Biochemist: The target is N-acetylmuramoyl-L-alanine amidase from a Gammaproteobacteria bacterium: MRLGEVRFALVHHDACADTGFHYRITASGKTEACASESERVGRAHCIEIALEGDFSGRPPDDPQLKGLRALLLTLKQRYPRIAIGGHRQVRGEKTTCPGRRFPLRELLDWSRSGLLAERDAALEADVERQYRPPN

The starting nanobody, numbered sequentially, is: QVQLQESGGGLVQAGGSLRLSCAASGSLASIDIMGWYRQAPGKQRELVAHSLNDFPINYADSVKGRFTISRDNAKNTVYLQMNSLKPEDTAVYYCNALEIDDSNRVYNYWGQGTQVTVSS

Predicted structure:
Amino acid sequence: MRLGEVRFALVHHDACADTGFHYRITASGKTEACASESERVGRAHCIEIALEGDFSGRPPDDPQLKGLRALLLTLKQRYPRIAIGGHRQVRGEKTTCPGRRFPLRELLDWSRSGLLAERDAALEADVERQYRPPN
Amino acid sequence: QVQLQESGGGLVQAGGSLRLSCAASGSLASIDIMGWYRQAPGKQRELVAHSLNDFPINYADSVKGRFTISRDNAKNTVYLQMNSLKPEDTAVYYCNALEIDDSNRVYNYWGQGTQVTVSS
């Protein structure tokens, strides 16, 4: 079944039984592809991302969170309006996934700030004149 | 800071191959995301391939099975191997890199582009 228009990226712990996954991020922060982004593996319009681990009692280590941010940036480049969220934020689903200690608010604030950090303004202006980057 | 320079473009007949190179002036080890984009005349720029570290994570449907992104850290270079080229692959090809620092700031680097022209 085809996924259709991509609108959301949802974060899960890897033992979540309610969905398949497009991507799995190991505890060390490596990304493993599990399915094509064109396939539906869970919810319609959603890219489903699993993090290895149990975050009910402790947060992910920094390397794993960096790996997740890197994956999410590739998705924002492919789908500029993609909204990022955690499984427990889905209406009608009763779950703590990805875990109570997963730093979901910090991740969402980062994703919503629109922050792609700009380098020195003079250097960035020169780079922008040379490219046609995505809008 | 990283500066990117593409090379390897040129004129090639349909069915041929080219390998594009993207040389970096800094260490690729600090770069989290590499990408190749292309823009044909009168079209919007499109993603061709993404690599997350050494892992090719995505290809455009139009190039799957024909193009391969790769990285050689010893040579500080990213490649796009393009096989079975078609006239529709004619475009300017751009290398892109994204780096996430320890404060979660993102730095975006682009090459100047290299022309690929595929004749029938």
């Amino acid at each position: 079944m085809r996924l259709g228009e991509v609108r959301f990226a949802l974060v899960h712990h890897d033992a979540c039984a309610d969905t398949g996954f497009h991507y799995r991020i190991t505890a060390s922060g490596k990304t493993e592809a599990c399915a094509s982004e064109s396939e539906r593996v869970g919810r319609a319009h959603c890219i489903e991302i699993a993090l290895e681990g149990d975050f009910s009692g402790r947060p992910p280590d920094d390397p794993q969170l960096k790996g997740l941010r890197a994956l999410l940036l590739t998705l924002k480049q492919r789908y500029p309006r993609i909204a990022i969220g955690g499984h427990r934020q889905v209406r009608g689903e009763k779950t703590t996934c990805p875990g109570r200690r997963f730093p979901l608010r910090e991740l969402l604030d980062w994703s919503r700030s629109g922050l792609l950090a700009e380098r020195d303004a003079a250097l960035e202006a020169d780079v922008e004149r040379q490219y046609r980057p995505p809008n | 800071q990283v500066q990117l320079q593409e090379s390897g473009g040129g004129l090639v007949q349909a069915g041929g191959s080219l390998r594009l190179s993207c040389a970096a002036s800094g260490s690729l080890a600090s770069i989290d995301i590499m990408g190749w984009y292309r823009q044909a005349p009168g079209k919007q720029r499109e993603l061709v391939a993404h690599s997350l570290n050494d892992f090719p994570i995505n290809y455009a449907d139009s190039v799957k099975g024909r193009f391969t992104i790769s990285r050689d850290n010893a040579k500080n270079t990213v490649y796009l191997q393009m096989n079975s080229l078609k006239p529709e692959d004619t475009a300017v090809y751009y290398c892109n890199a994204l780096e996430i620092d320890d404060s979660n700031r993102v730095y975006n680097y682009w090459g100047q582009g290299t022309q690929v022209t595929v004749s029938s």

Structural biologist: Every structure and outcome here is a computed prediction, with no binding measured.

Biochemist: What happens on changing the binder's isoleucine 33 to asparagine?

Structural biologist: Computed binding goes down sharply. In the parent, the best design so far, this CDR1 residue rests against the target's helical Ala70, Leu73 and Thr74. The variant cannot be placed reliably, perhaps because a polar amide suits that largely nonpolar surface poorly.

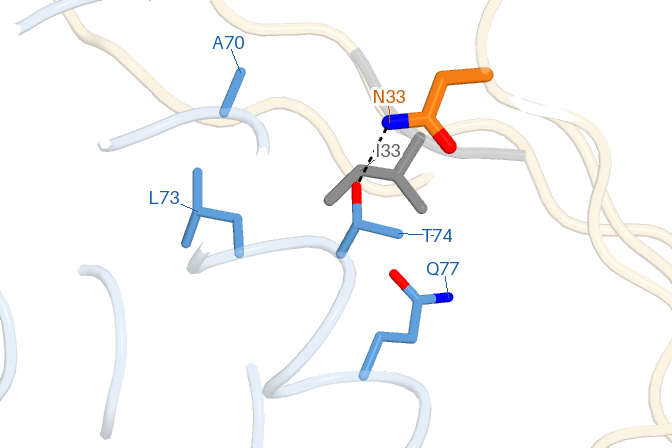
Isoleucine 33 (gray, old) to asparagine (orange, new), with target Ala70, Leu73, Thr74 and Gln77 in blue. The close-ups each come from a single predicted structure, whose polar contacts are dashed; some don't hold up in repeat predictions, and the text doesn't count them.

Biochemist: And isoleucine 57 to lysine, isoleucine 100 to valine and valine 106 to isoleucine together?

Structural biologist: That variant is predicted to bind far worse. The parent's Ile57, in CDR2, touches target Tyr23, while in CDR3, Ile100 covers target Arg69, Ala70 and Leu73, and Val106 meets Leu73 and Leu116. Three nonpolar contacts change at once and no dependable arrangement emerges, so the cause stays open.

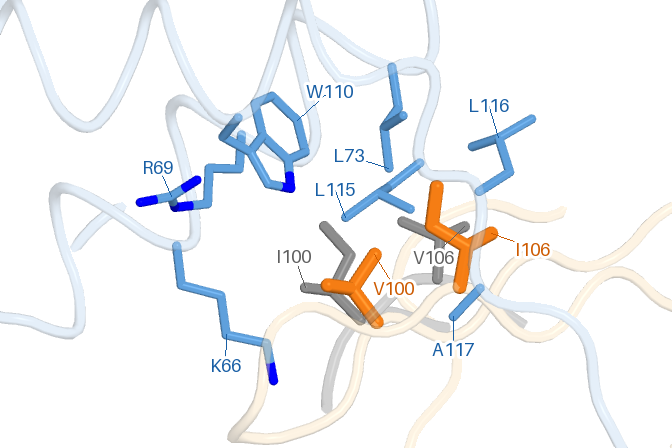
Valine 106 to isoleucine and isoleucine 100 to valine, overlaid on the parent's pose near target Arg69, Leu73 and Leu116.

Biochemist: What about isoleucine 33 to valine, isoleucine 57 to proline and asparagine 104 to isoleucine?

Structural biologist: The modelled interface deteriorates severely. The parent's Asn104, in CDR3, hydrogen-bonds to target Arg69 and has a backbone hydrogen bond with Trp110. Isoleucine has no polar side chain to offer, and proline restricts the backbone, but the variant's position is too uncertain to separate these effects.

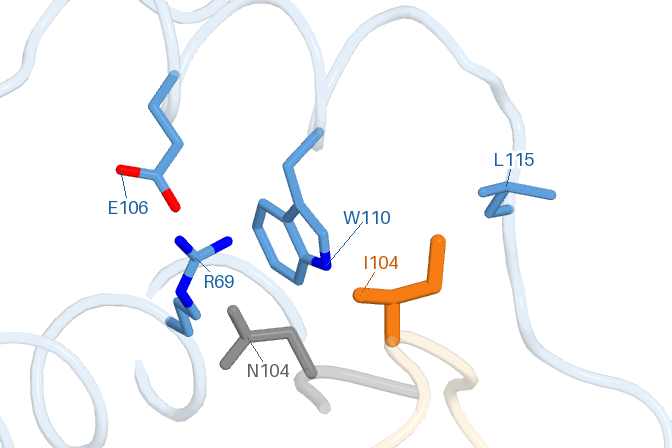
Asparagine 104 to isoleucine, overlaid on the parent's pose near target Arg69 and Trp110.

Biochemist: How does tyrosine 107 to isoleucine fare?

Structural biologist: It is predicted to weaken binding. The CDR3 tyrosine lies against target Arg119, whereas isoleucine only grazes it, and the binder shifts. A broad ring probably accommodates arginine better than a short, branched chain.

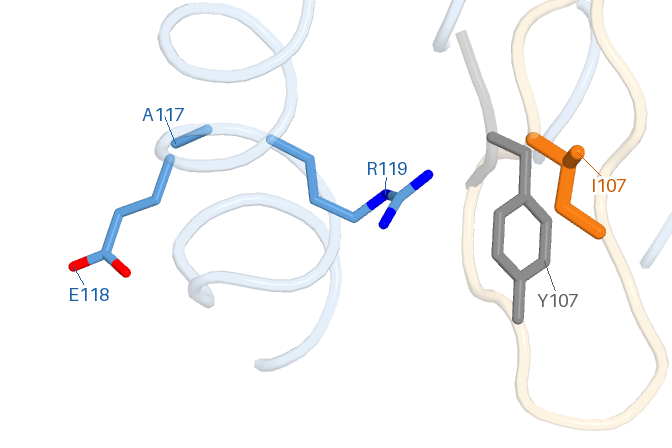
Tyrosine 107 to isoleucine beside target Glu118 and Arg119.

Biochemist: Suppose we change aspartate 32 to asparagine, phenylalanine 55 to alanine and asparagine 104 to aspartate.

Structural biologist: The combination is computed to be strongly unfavorable. It removes the charge behind CDR1's salt bridge to target Lys66, deletes the CDR2 ring touching target Ala33, and alters Arg69's partner. Any of these could contribute, and no credible complex is available to inspect.

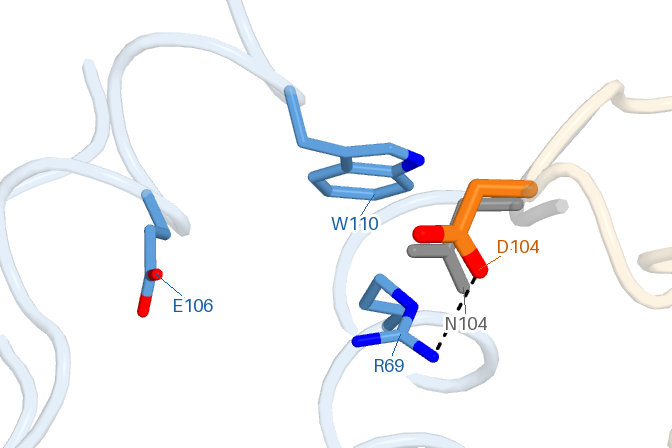
Asparagine 104 to aspartate near target Arg69, Glu106 and Trp110.

Biochemist: What does proline 56 to valine do?

Structural biologist: The modelled interface improves, and this variant becomes the parent. The CDR2 proline has no consistent contact, but valine settles against Tyr23 and Thr31 on the target's strands, which plausibly suit its compact nonpolar side chain. As the binder moves, its Phe55 reaches target Lys30 and its Ile57 leaves Tyr23.

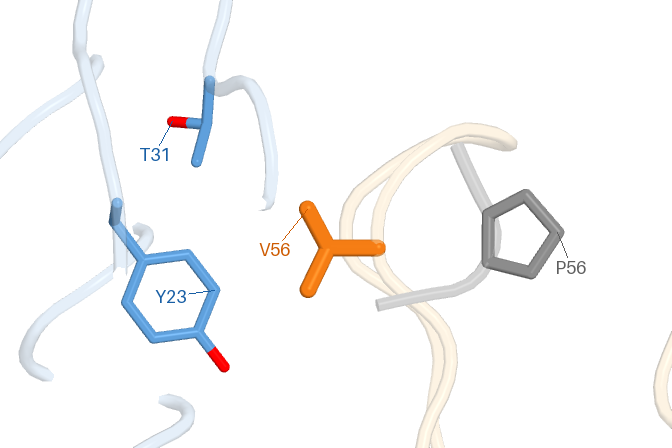
Proline 56 to valine beside target Tyr23 and Thr31.

Biochemist: And phenylalanine 55 to leucine?

Structural biologist: Computed binding is essentially unchanged, so the parent stays. The ring rests on target Lys30, while leucine merely brushes Thr31. That ring contact apparently adds little.

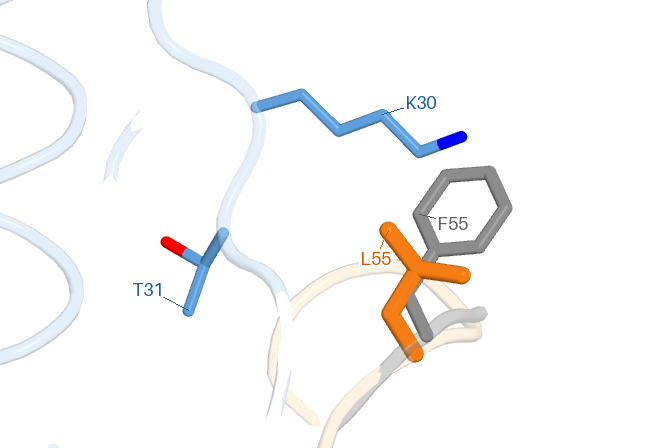
Phenylalanine 55 to leucine near target Lys30 and Thr31.

Biochemist: What about valine 106 to isoleucine alone?

Structural biologist: It is predicted to bind about as well, and valine is kept. In this parent, valine touches target Leu73; isoleucine adds target Trp110 as the binder shifts. Either nonpolar side chain seems to fit, and an extra contact need not bring a gain.

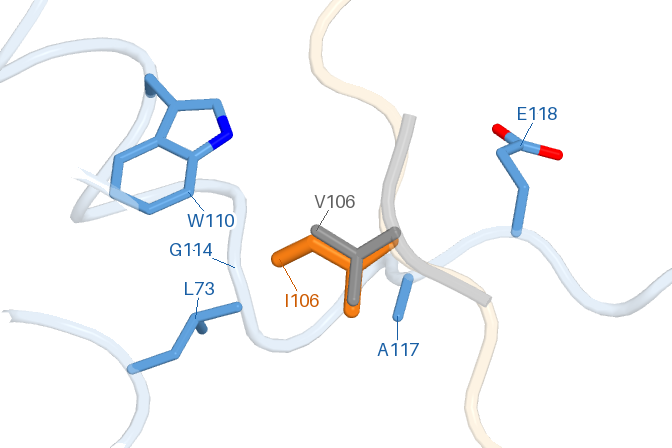
Valine 106 to isoleucine near target Leu73 and Trp110, with the parent overlaid on the new pose.

Biochemist: Take leucine 52 to glutamine, asparagine 96 to phenylalanine and asparagine 108 to tyrosine.

Structural biologist: Together they are predicted to weaken binding greatly. The parent's Leu52, in CDR2, nestles among target Thr31, Ala70 and Leu71. In CDR3, Asn96 hydrogen-bonds to target Gln77, and Asn108 has no regular partner. Making a nonpolar contact polar or removing a hydrogen bond could each hurt, but the prediction settles on no trustworthy placement.

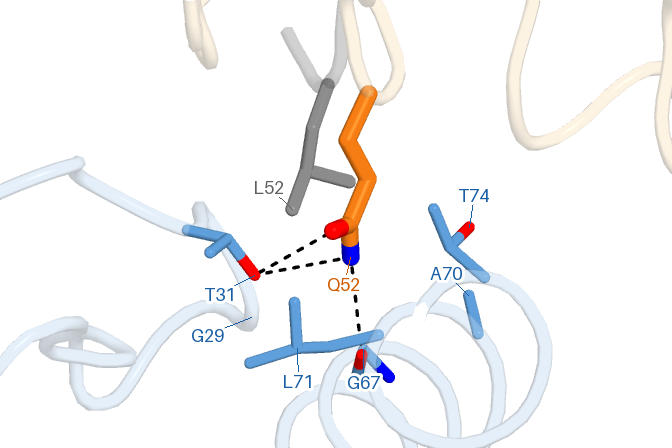
Leucine 52 to glutamine among target Thr31, Ala70 and Leu71.

Biochemist: How about leucine 98 to glycine?

Structural biologist: Computed binding goes down steeply. This CDR3 leucine lies on target Leu73 and Gln77, and glycine holds neither. The binder moves, losing its Asp32 bridge to Lys66, its Tyr37 hydrogen bond to Gln77 and its His50 packing against Arg78, although its Asn108 gains a bond to Gln77. The leucine seems to seat the whole binder on the helix.

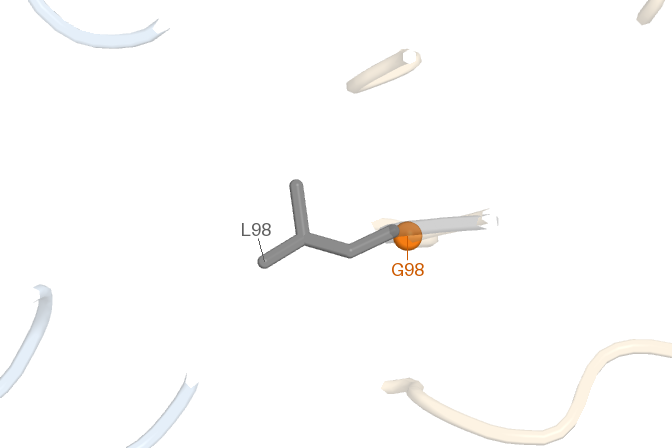
Leucine 98 to glycine, with the parent overlaid on the new pose and no target residue near enough to draw.

Biochemist: And isoleucine 33 to leucine?

Structural biologist: The replacement is computed to be unfavorable. Of target Ala70, Leu73 and Thr74, leucine retains only Thr74. The two side chains are the same size, so branching may matter here as well as nonpolar character.

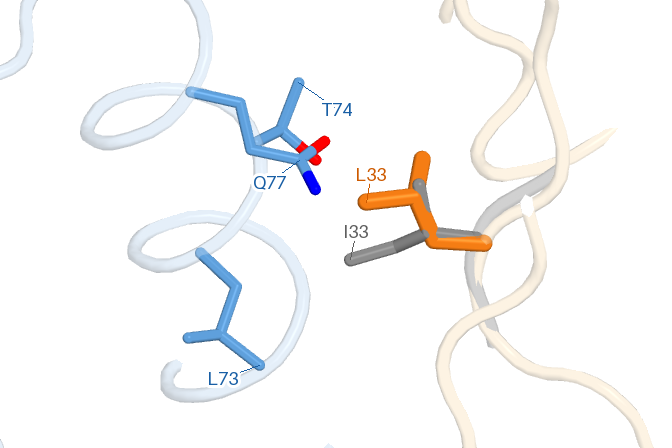
Isoleucine 33 to leucine near target Leu73 and Thr74, with the parent overlaid on the new pose.

Biochemist: What follows from leucine 52 to tyrosine?

Structural biologist: The modelled interface deteriorates. Leucine sits among target Thr31, Ala70 and Leu71, whereas tyrosine lies along Lys66, Gly67 and Ala70. The binder shifts, breaking its Asp32 bridge to Lys66 and its Asn104 hydrogen bond to Arg69. The ring is probably too large for the space between strand and helix.

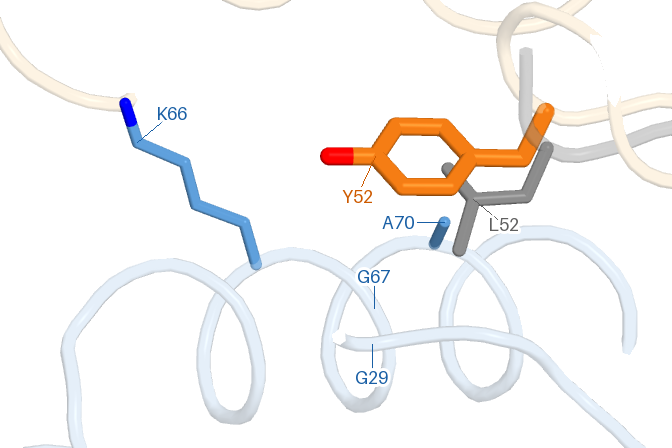
Leucine 52 to tyrosine near target Lys66, Gly67 and Ala70, with the parent overlaid on the new pose.

Biochemist: What about aspartate 54 to glutamate?

Structural biologist: Computed binding goes up, making this the new parent. Neither CDR2 side chain keeps a contact with the target, but the neighboring Asn53 gains a hydrogen bond to the backbone of target Thr31. The benefit may be indirect, through the loop's shape.

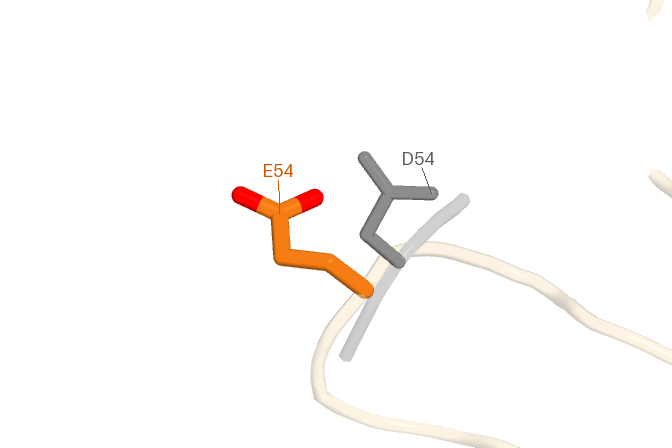
Aspartate 54 to glutamate, with the parent overlaid on the new pose and no target residue within drawing range.

Biochemist: And valine 56 to glycine?

Structural biologist: This variant is predicted to bind much worse. It gives up the side chain resting on target Tyr23 and Thr31, and no convincing complex forms. Proline managed without those contacts, so glycine's flexibility may add to the loss.

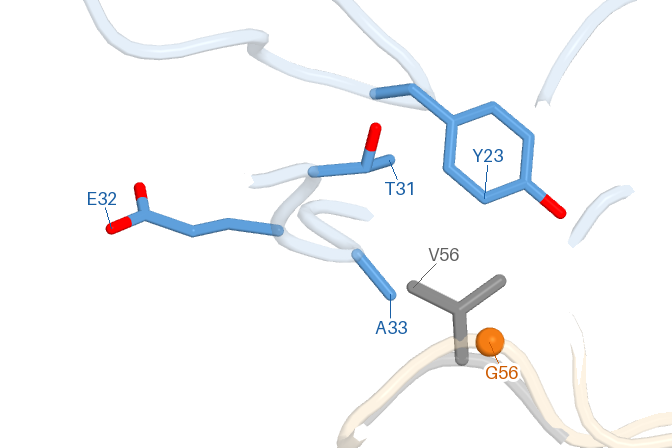
Valine 56 to glycine, overlaid on the parent's pose near target Tyr23 and Thr31.

Biochemist: Consider aspartate 32 to tryptophan, isoleucine 33 to threonine and asparagine 96 to threonine.

Structural biologist: The modelled interface deteriorates drastically. Tryptophan trades the salt bridge for packing on target Lys66, Gly67 and Ala70. The binder's Thr33 only skims target Thr74, and its Thr96 loses the bond to Gln77. The binder moves, its Ile100 and Asn104 reaching Lys66 while its Tyr37, His50 and Leu98 lose contacts with Gln77. Releasing Gln77 looks costly, though no single replacement can be blamed.

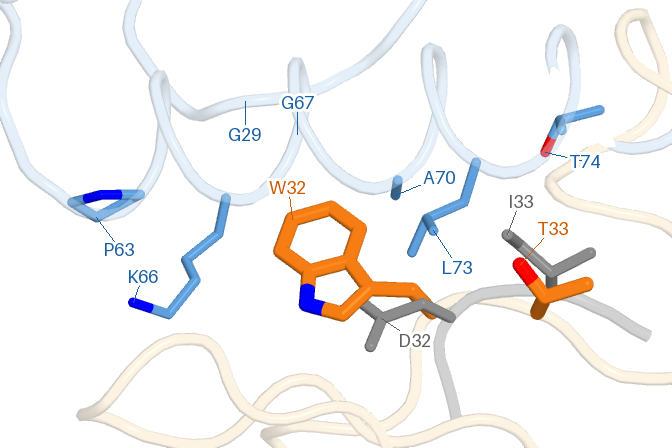
Aspartate 32 to tryptophan and isoleucine 33 to threonine near target Lys66, Ala70 and Thr74.

Biochemist: What does asparagine 53 to glycine do?

Structural biologist: It is computed to be highly unfavorable. The hydrogen bond to target Thr31's backbone disappears and the binder shifts. Earlier parents lacked that bond too, so a looser CDR2 may be part of the explanation.

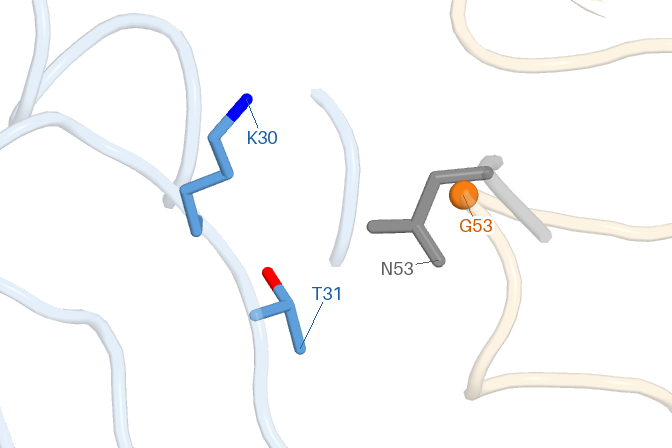
Asparagine 53 to glycine beside target Lys30 and Thr31.

Biochemist: And isoleucine 33 to valine, phenylalanine 55 to glutamate and glutamate 99 to arginine?

Structural biologist: The set is predicted to strengthen binding, and all three are kept. In this parent, Phe55 just grazes target Ala33. With the binder shifted, Glu55 forms a salt bridge to target Lys30 and lies against Glu32. Val33 retains only Thr74 of isoleucine's three partners, and position 99 in CDR3 has no lasting contact either way. The new charge pair is a plausible contributor, but these replacements are not separated.

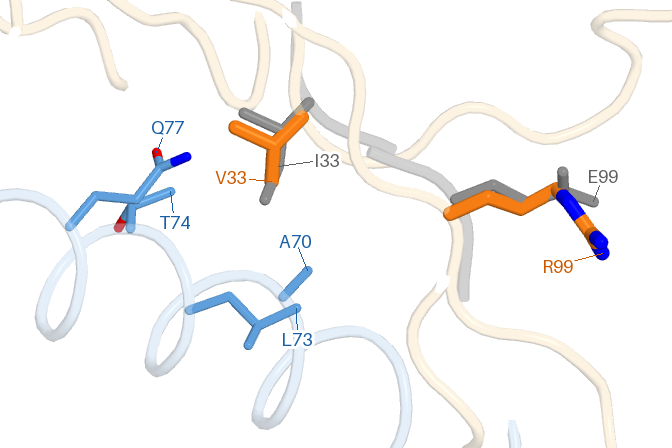
Isoleucine 33 to valine and glutamate 99 to arginine, with target Ala70, Leu73, Thr74 and Gln77.

Biochemist: Which design is best overall?

Structural biologist: That variant, which carries Val33, Glu54, Glu55, Val56 and Arg99. It is predicted to bind far better than the start, with a confidently modelled interface in which Glu54 also pairs with target Lys30.

Its sequence is: QVQLQESGGGLVQAGGSLRLSCAASGSLASIDVMGWYRQAPGKQRELVAHSLNEEVINYADSVKGRFTISRDNAKNTVYLQMNSLKPEDTAVYYCNALRIDDSNRVYNYWGQGTQVTVSS

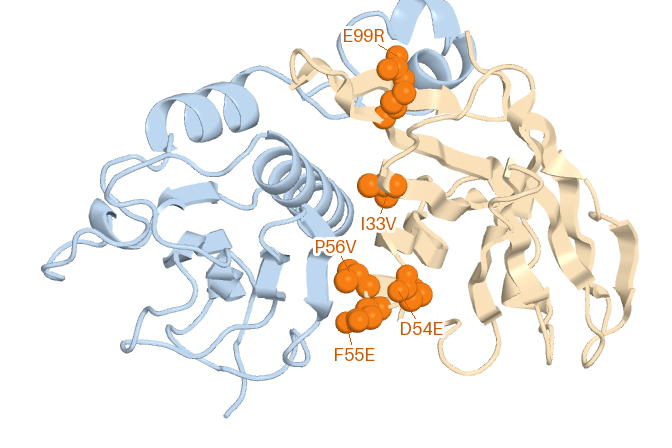
The final complex, with the target pale blue, the binder pale orange and side chains differing from the start as orange spheres.

Biochemist: So what does this target want from a binder?

Structural biologist: The predictions favor aliphatic side chains along the target's helix: leucine at binder positions 52 and 98, isoleucine or valine at 33 and 106, and the retained Ile100. Polar partners surround them, with the binder's Asp32 meeting Lys66, Asn104 meeting Arg69, Tyr37, His50 and Asn96 meeting Gln77, and His50 and Asn58 meeting Arg78. These polar residues are never varied singly, so their individual worth is uncertain.

On the target's strands, the predictions favor binder Val56 against Tyr23 and Thr31, Asn53 at Thr31's backbone, and glutamates at 54 and 55 near Lys30. They disfavor glycine at 53, 56 or 98, tyrosine at 52, asparagine or leucine at 33, and isoleucine in place of Tyr107.